# A helical minibinder against a PRC-barrel domain

We begin with a 74-residue minibinder that lays three helices against its target, a PRC-barrel domain protein from Methanohalophilus.

Starting design: MAAAPRKKAESPEELRRLAREAVREGRRILRARRAGISQEEFARRFEELLNKYDFWLIAAFLKELNEEVLRERS

Target: MNGSAPKFLSASTIEKDKVEDLNGEDIGHIEELMIDLDFGTVAYAALSFKDKLFAVPWEALSLKEGEHRFVFHHDRSLLEESEGFDRDNWPLSNERKWLTDVYSKYGFAPYWEK

This is the structural model for those sequences.
């Protein structure tokens, strides 16, 4: 069987569920969930913040029960200091290196490593 | 992308119930993947599952499945 780059399934919503920070302030919305087709889990969410998209590990977000909102569990400065990407120029990664760097920035162990 | 009506939870209790249902279906698909169905077939089945629920329910069951994946990798 061919060794291949990770493949993702994109899940999106027209409702653009909102994201708030730990202070309850709106910071943006979820544009897409990128689901890893090998593991069946979210590789990252594309968070829209200040008109740019940012890859956010699934573990950095939680659901606010009863409100249809996500909570971002880091300081927004993490996003402000990141390079983000445009909707028309998504990260084209045939390797997990890029996503490993994202997980490391958030302090999470990659779900695809032991 | 036209789809049948998506299931939507009307209460927190219903959300938990529907998410559990989706998780059971998702587990069956994951087991099939480990048993050797192709990435394409897995994607087809998983996408079909995702189309059954509104996005909020999808997020809820993906959180539950994530817990399972993390347990298996730790």

Every structure and every change in binding here comes from computer prediction, with nothing measured at the bench.

Helix 3 makes most of the contacts. Binder F55 and W56 settle around target F70, binder L62 covers target I35, V42 and W58, and binder K63 and R73 hydrogen bond to the target's backbone. From helix 2, binder F42, F46 and L50 lie along target L37, I35 and L9. Helix 1 adds salt bridges, from binder R16 to target E65 and from binder R33 to target D38.

Each round mutates the best design so far, the incumbent, and is compared with it. Mutations are always in the binder.

## Around target L9 and W58

Round 1 is E47D, and the modelled interaction holds steady, so the incumbent stays. The shorter acid on helix 2 rests against target L9 just as the glutamate does, which suggests that this contact doesn't need the extra carbon.

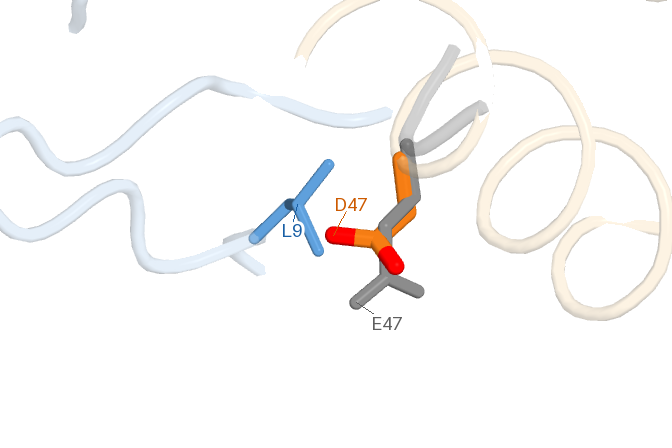
E47D beside target L9, with the old side chain in gray, the new one in orange and the target's residues in blue. In every panel, a dashed line is a polar contact in that particular model; some don't hold up in repeat predictions, and the text doesn't count them.

Round 2 combines F42Y, F46L, K63Q and L70F. The modelled interaction gets far weaker, and the binder can no longer be placed reliably. In the incumbent, the two phenylalanines cover target L37, G40, L9 and I35, the lysine bonds to the backbone of target W58 and L61, and the leucine meets target E59 and Y111. With all four disturbed, we can't assign the blame.

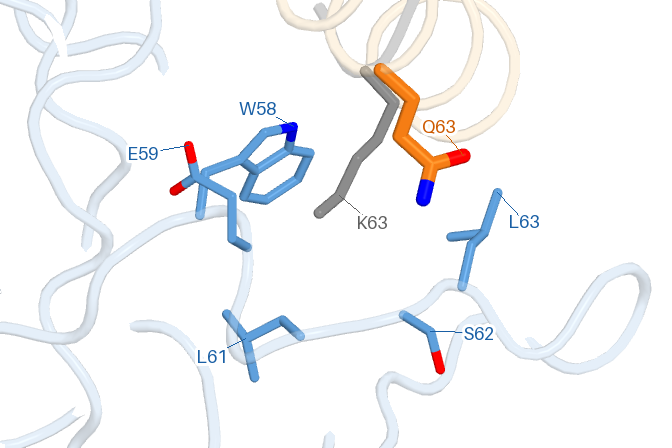
K63Q with target W58, L61 and L63.

In round 3, K63I comes alone and leaves the modelled interaction much weaker, with no dependable pose. Lysine lays its carbon chain along target W58 and L63 and offers its amine to the backbone. Isoleucine is shorter, branched and has no donor on its side chain, so the likely lesson is that hydrophobic bulk can't replace that reach and those bonds.

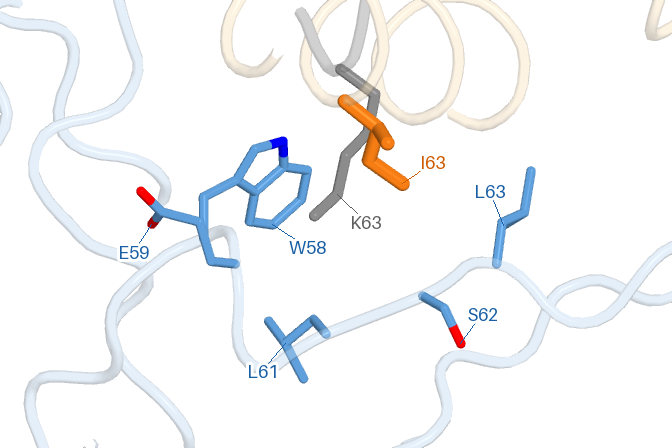
K63I next to target W58 and the stretch from L61 to L63.

Round 4 brings R33M, Q39H, E47G and L62F, and the modelled interaction weakens sharply. We have no trustworthy structure, so consider the old contacts. Binder R33 and Q39 both engage target D38, binder E47 touches target L9, and binder L62 fits among target I35, V42 and W58. A lost salt bridge, a glycine in a helix or a crowding ring could each contribute.

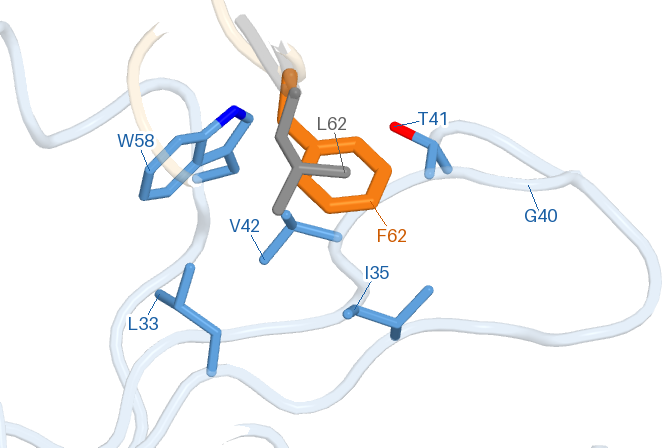
L62F among target L33, I35, V42 and W58.

## The end of helix 3

With L50F and R73Q in round 5, the modelled interaction gets weaker. Binder F50 keeps target L9 and I35 and adds A11. Binder Q73 moves the backbone hydrogen bond from target W112 to Y111 and gives up target F39. Losing arginine's contact with that ring may matter, though the bulkier residue at 50 could also be responsible.

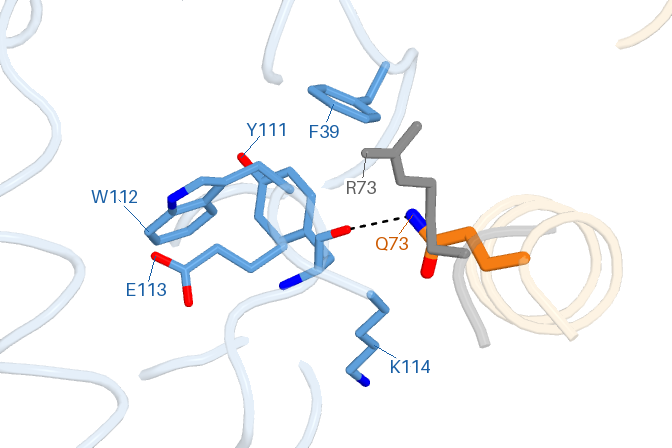
R73Q near target F39 and Y111 through K114.

Round 6 tries E47D, L50M, A60Q and R73E, giving a far weaker modelled interaction and no clear placement. E47D is harmless alone, so suspicion falls on the others. Methionine replaces a leucine on target L9 and I35, glutamine adds bulk where alanine grazes target L63, and glutamate can't donate arginine's hydrogen bond to the backbone of target W112.

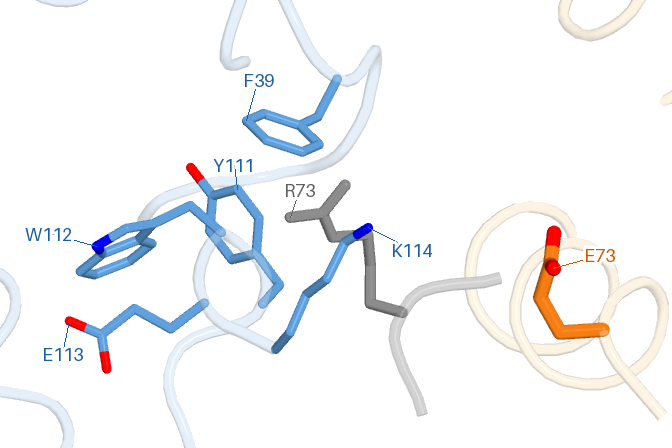
R73E laid onto the earlier design's pose, with target F39, W112 and K114.

## Around target K7, L37 and D38

Round 7 pairs L30F with A43E, and the modelled interaction is essentially unchanged, so neither is kept. Binder F30 now lies against target F39 and G40, which the leucine only brushes. Binder E43 retains target L37 and forms a salt bridge with target K7. Meanwhile binder F42 loses target L37 and G40, and binder F46 loses target I35, so gains and losses may cancel.

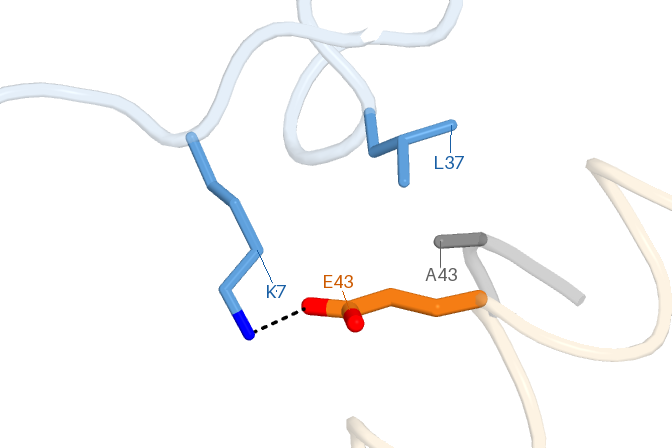
A43E with target K7 and L37.

Round 8 pairs R34M with Q39R. The modelled interaction gets stronger, and both mutations enter the incumbent. Binder Q39 offers a hydrogen bond to target D38; arginine makes that a salt bridge, leans on target K7 and L37, and reaches the backbone of target A5. Position 34 has no consistent contact before or after, so the long, positive side chain at 39 is the likelier cause, though it isn't tested alone.

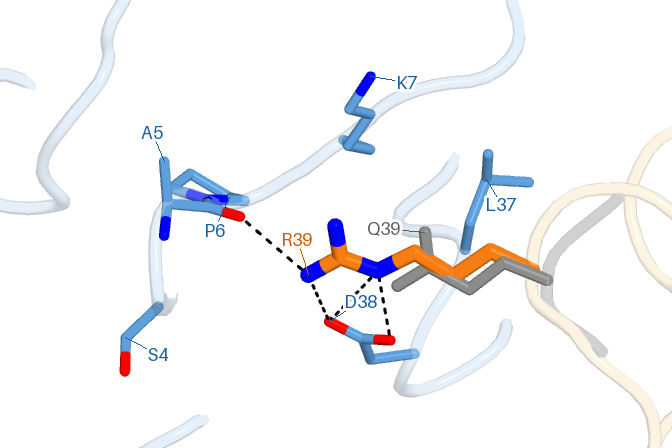
Q39R with target A5, K7, L37 and D38.

Next, round 9 makes L30N, F42W, F46R and N66Y, and the modelled interaction falls off steeply, leaving the pose uncertain. Arginine brings charge where binder F46 covers the hydrophobic target L9 and I35. Larger rings replace binder F42, on target L37 and G40, and binder N66, which bonds to the backbone of target V42. Binder L30, against target G40, turns polar. Any of these might spoil the fit.

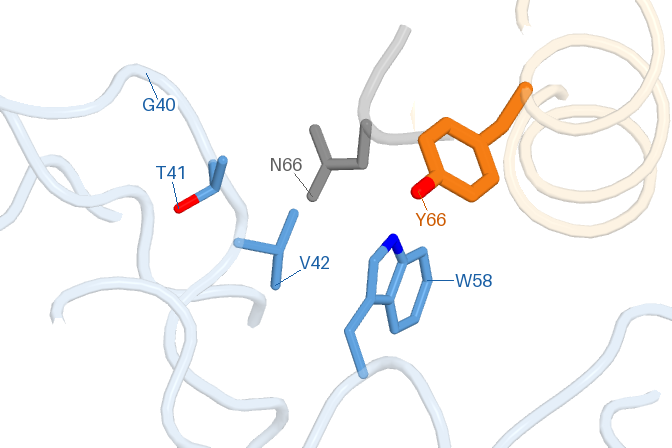
N66Y laid onto the earlier design's pose, beside target T41, V42 and W58.

## Along helix 3

F61M, in round 10, makes no real difference to the modelled interaction and isn't carried forward. Neither side chain holds a lasting contact with the target, which probably explains the tolerance.

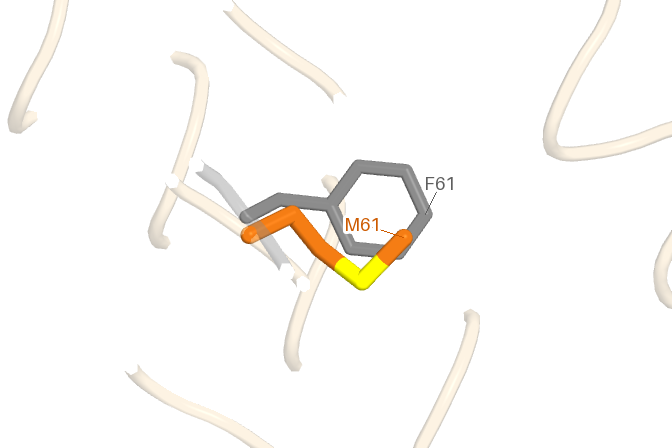
F61M, with no target residue close enough to be drawn.

Round 11 is A60G, and the modelled interaction weakens. Both residues only skim target L63, but binder A59 loses target W58, and binder L50 loses target L9 and I35. Glycine favors helices less than alanine does, so a looser helix 3 may unsettle packing elsewhere.

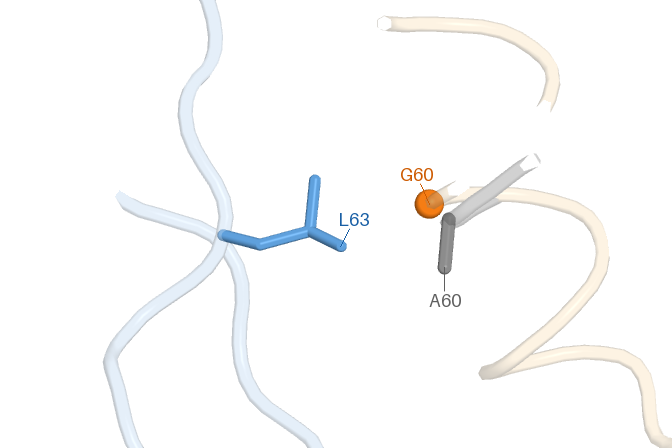
A60G beside target L63.

For round 12 we have V69I, which leaves the modelled interaction about where it is. Isoleucine makes fuller contact with target T41 than valine does, apparently to little benefit, and the incumbent keeps valine.

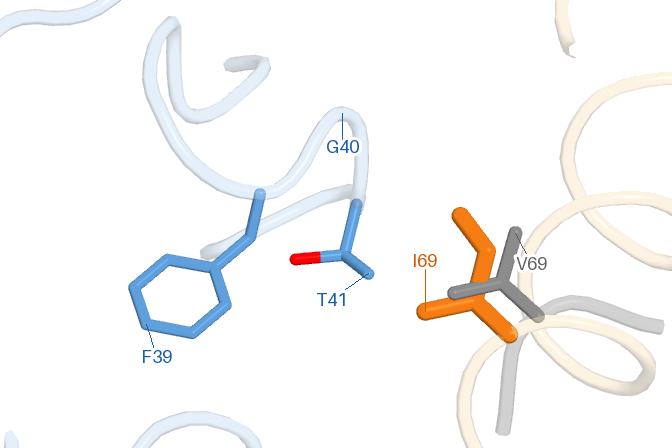
V69I near target F39, G40 and T41.

Round 13 introduces R33I, R39K, W56E and R73Q. The result is a much weaker modelled interaction, without a reliable pose. Binder W56 spreads across target L63, H68, R69 and F70, a surface glutamate is unlikely to cover. But both arginines on target D38 change too, as does the one on target F39, so we can't single out the tryptophan.

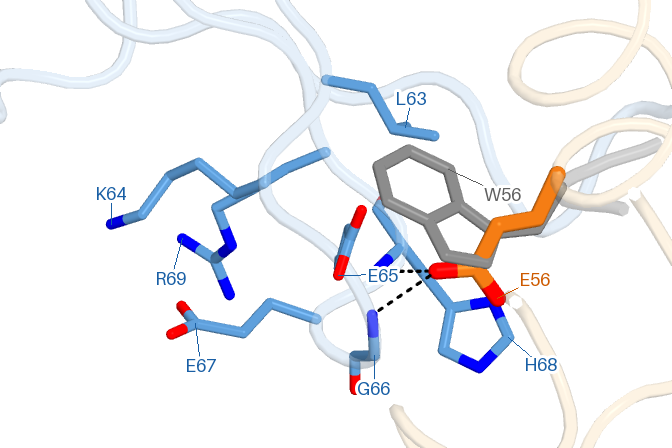
W56E with the target segment from L63 to R69.

## Helix 2 and target L9

In round 14, E47R strengthens the modelled interaction and joins the incumbent. Arginine keeps the contact with target L9 and adds a hydrogen bond to the backbone of target S10. Recall that glutamate and aspartate fare alike here. Both touch target L9, but neither side chain can donate that bond, which makes it a plausible source of the gain.

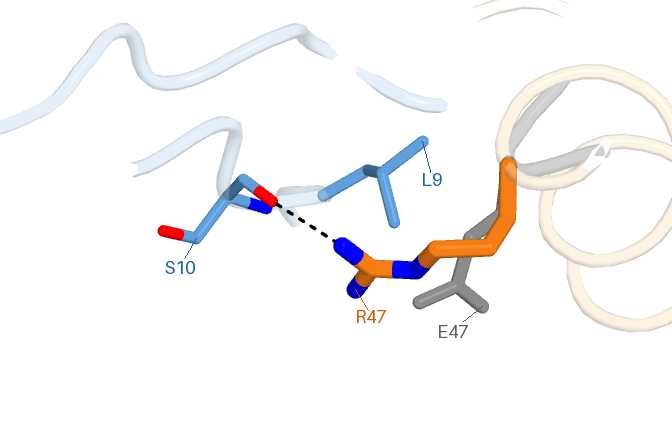
E47R with target L9 and S10.

Round 15 makes M1G, L15F, F46M and K52R, and the modelled interaction comes out stronger, so all four are kept. Binder positions 1, 15 and 52 have no stable target contact in either form. Binder M46 stays on target L9 but lets go of I35, and the salt bridge from binder R16 to target E65 disappears. The contacts don't explain this improvement.

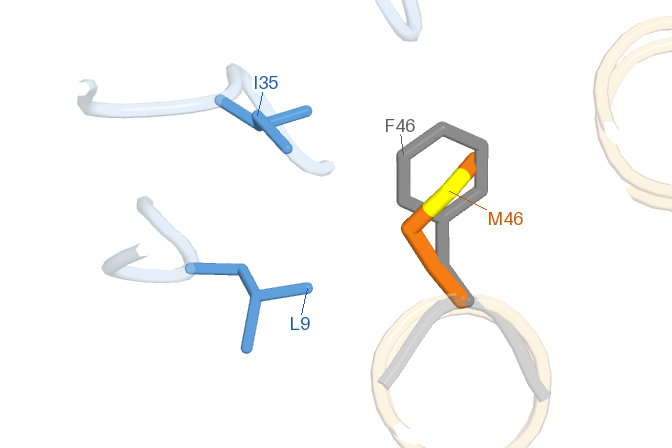
F46M beside target L9 and I35.

## Around target W58 and I35

Round 16 combines R33L, R39Y, K63N and R73F. The modelled interaction becomes far weaker, and no pose is convincing. The mutations remove both positive partners of target D38, shorten the residue that reaches the backbone of target W58 and L61, and take away the side-chain donor near target Y111 and K114. Several polar anchors probably fail together.

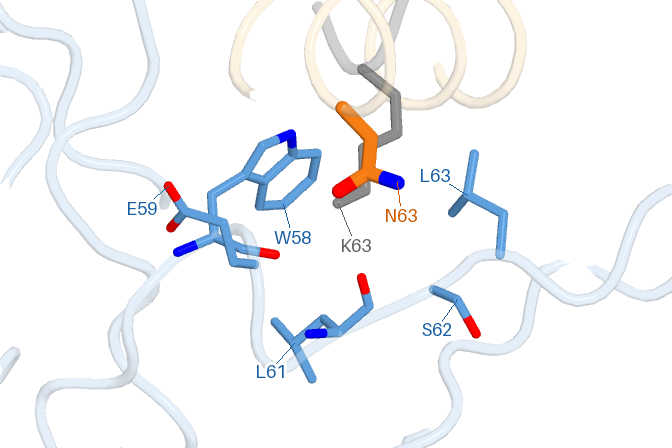
K63N with target W58, L61 and L63.

With F42H and L62R in round 17, the modelled interaction weakens greatly, and the binder's placement is again uncertain. Binder F42 covers target L37 and G40, and binder L62 sits on target I35 and V42. A more polar ring and a buried charge would both suit those surfaces poorly, though their effects aren't separated.

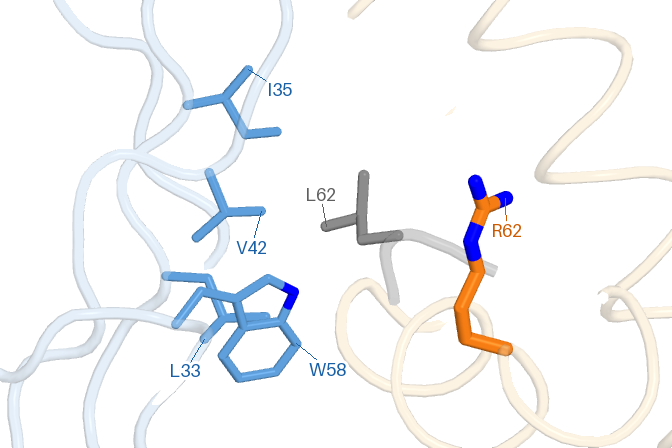
L62R laid onto the earlier design's pose, among target L33, I35, V42 and W58.

## The whole interface

The best design is the incumbent from round 15, carrying M1G, L15F, R34M, Q39R, F46M, E47R and K52R. Its modelled interaction is far stronger than the starting design's, and its interface is predicted with confidence.

Final design: GAAAPRKKAESPEEFRRLAREAVREGRRILRARMAGISREEFARRMRELLNRYDFWLIAAFLKELNEEVLRERS

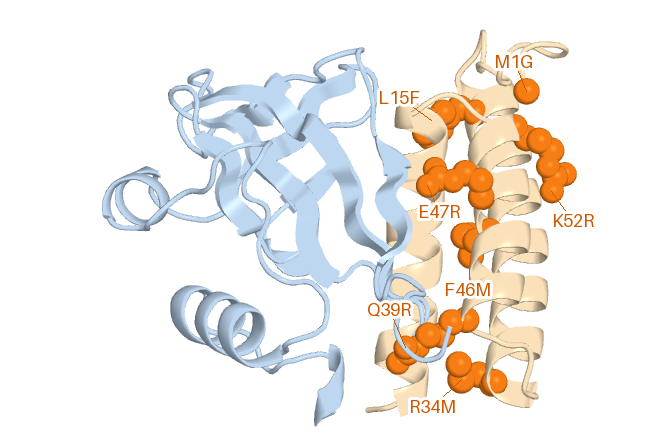
The final complex, with the target in pale blue, the binder in pale orange and side chains that differ from the start as orange spheres.

So what does this target want? The predictions favor a hydrophobic face, with binder F55 and W56 around target F70, and binder F42, M46, L50 and L62 over target L37, L9, I35 and V42. That advice rests on contacts and grouped mutations, and F55 is never varied.

Around that face, they favor long, positive hydrogen-bond donors. The clearest cases, each tested alone, are binder K63 at the backbone of target W58 and L61, and binder R47 at the backbone of target S10. Less directly, they support binder arginines at 33 and 39 beside target D38, and at 73 against target F39.

They disfavor isoleucine at binder position 63 and glycine at 60, and probably charge at 46, 56 or 62. And in these models, extra packing at the rim, as at binder 30 or 69, brings no evident gain.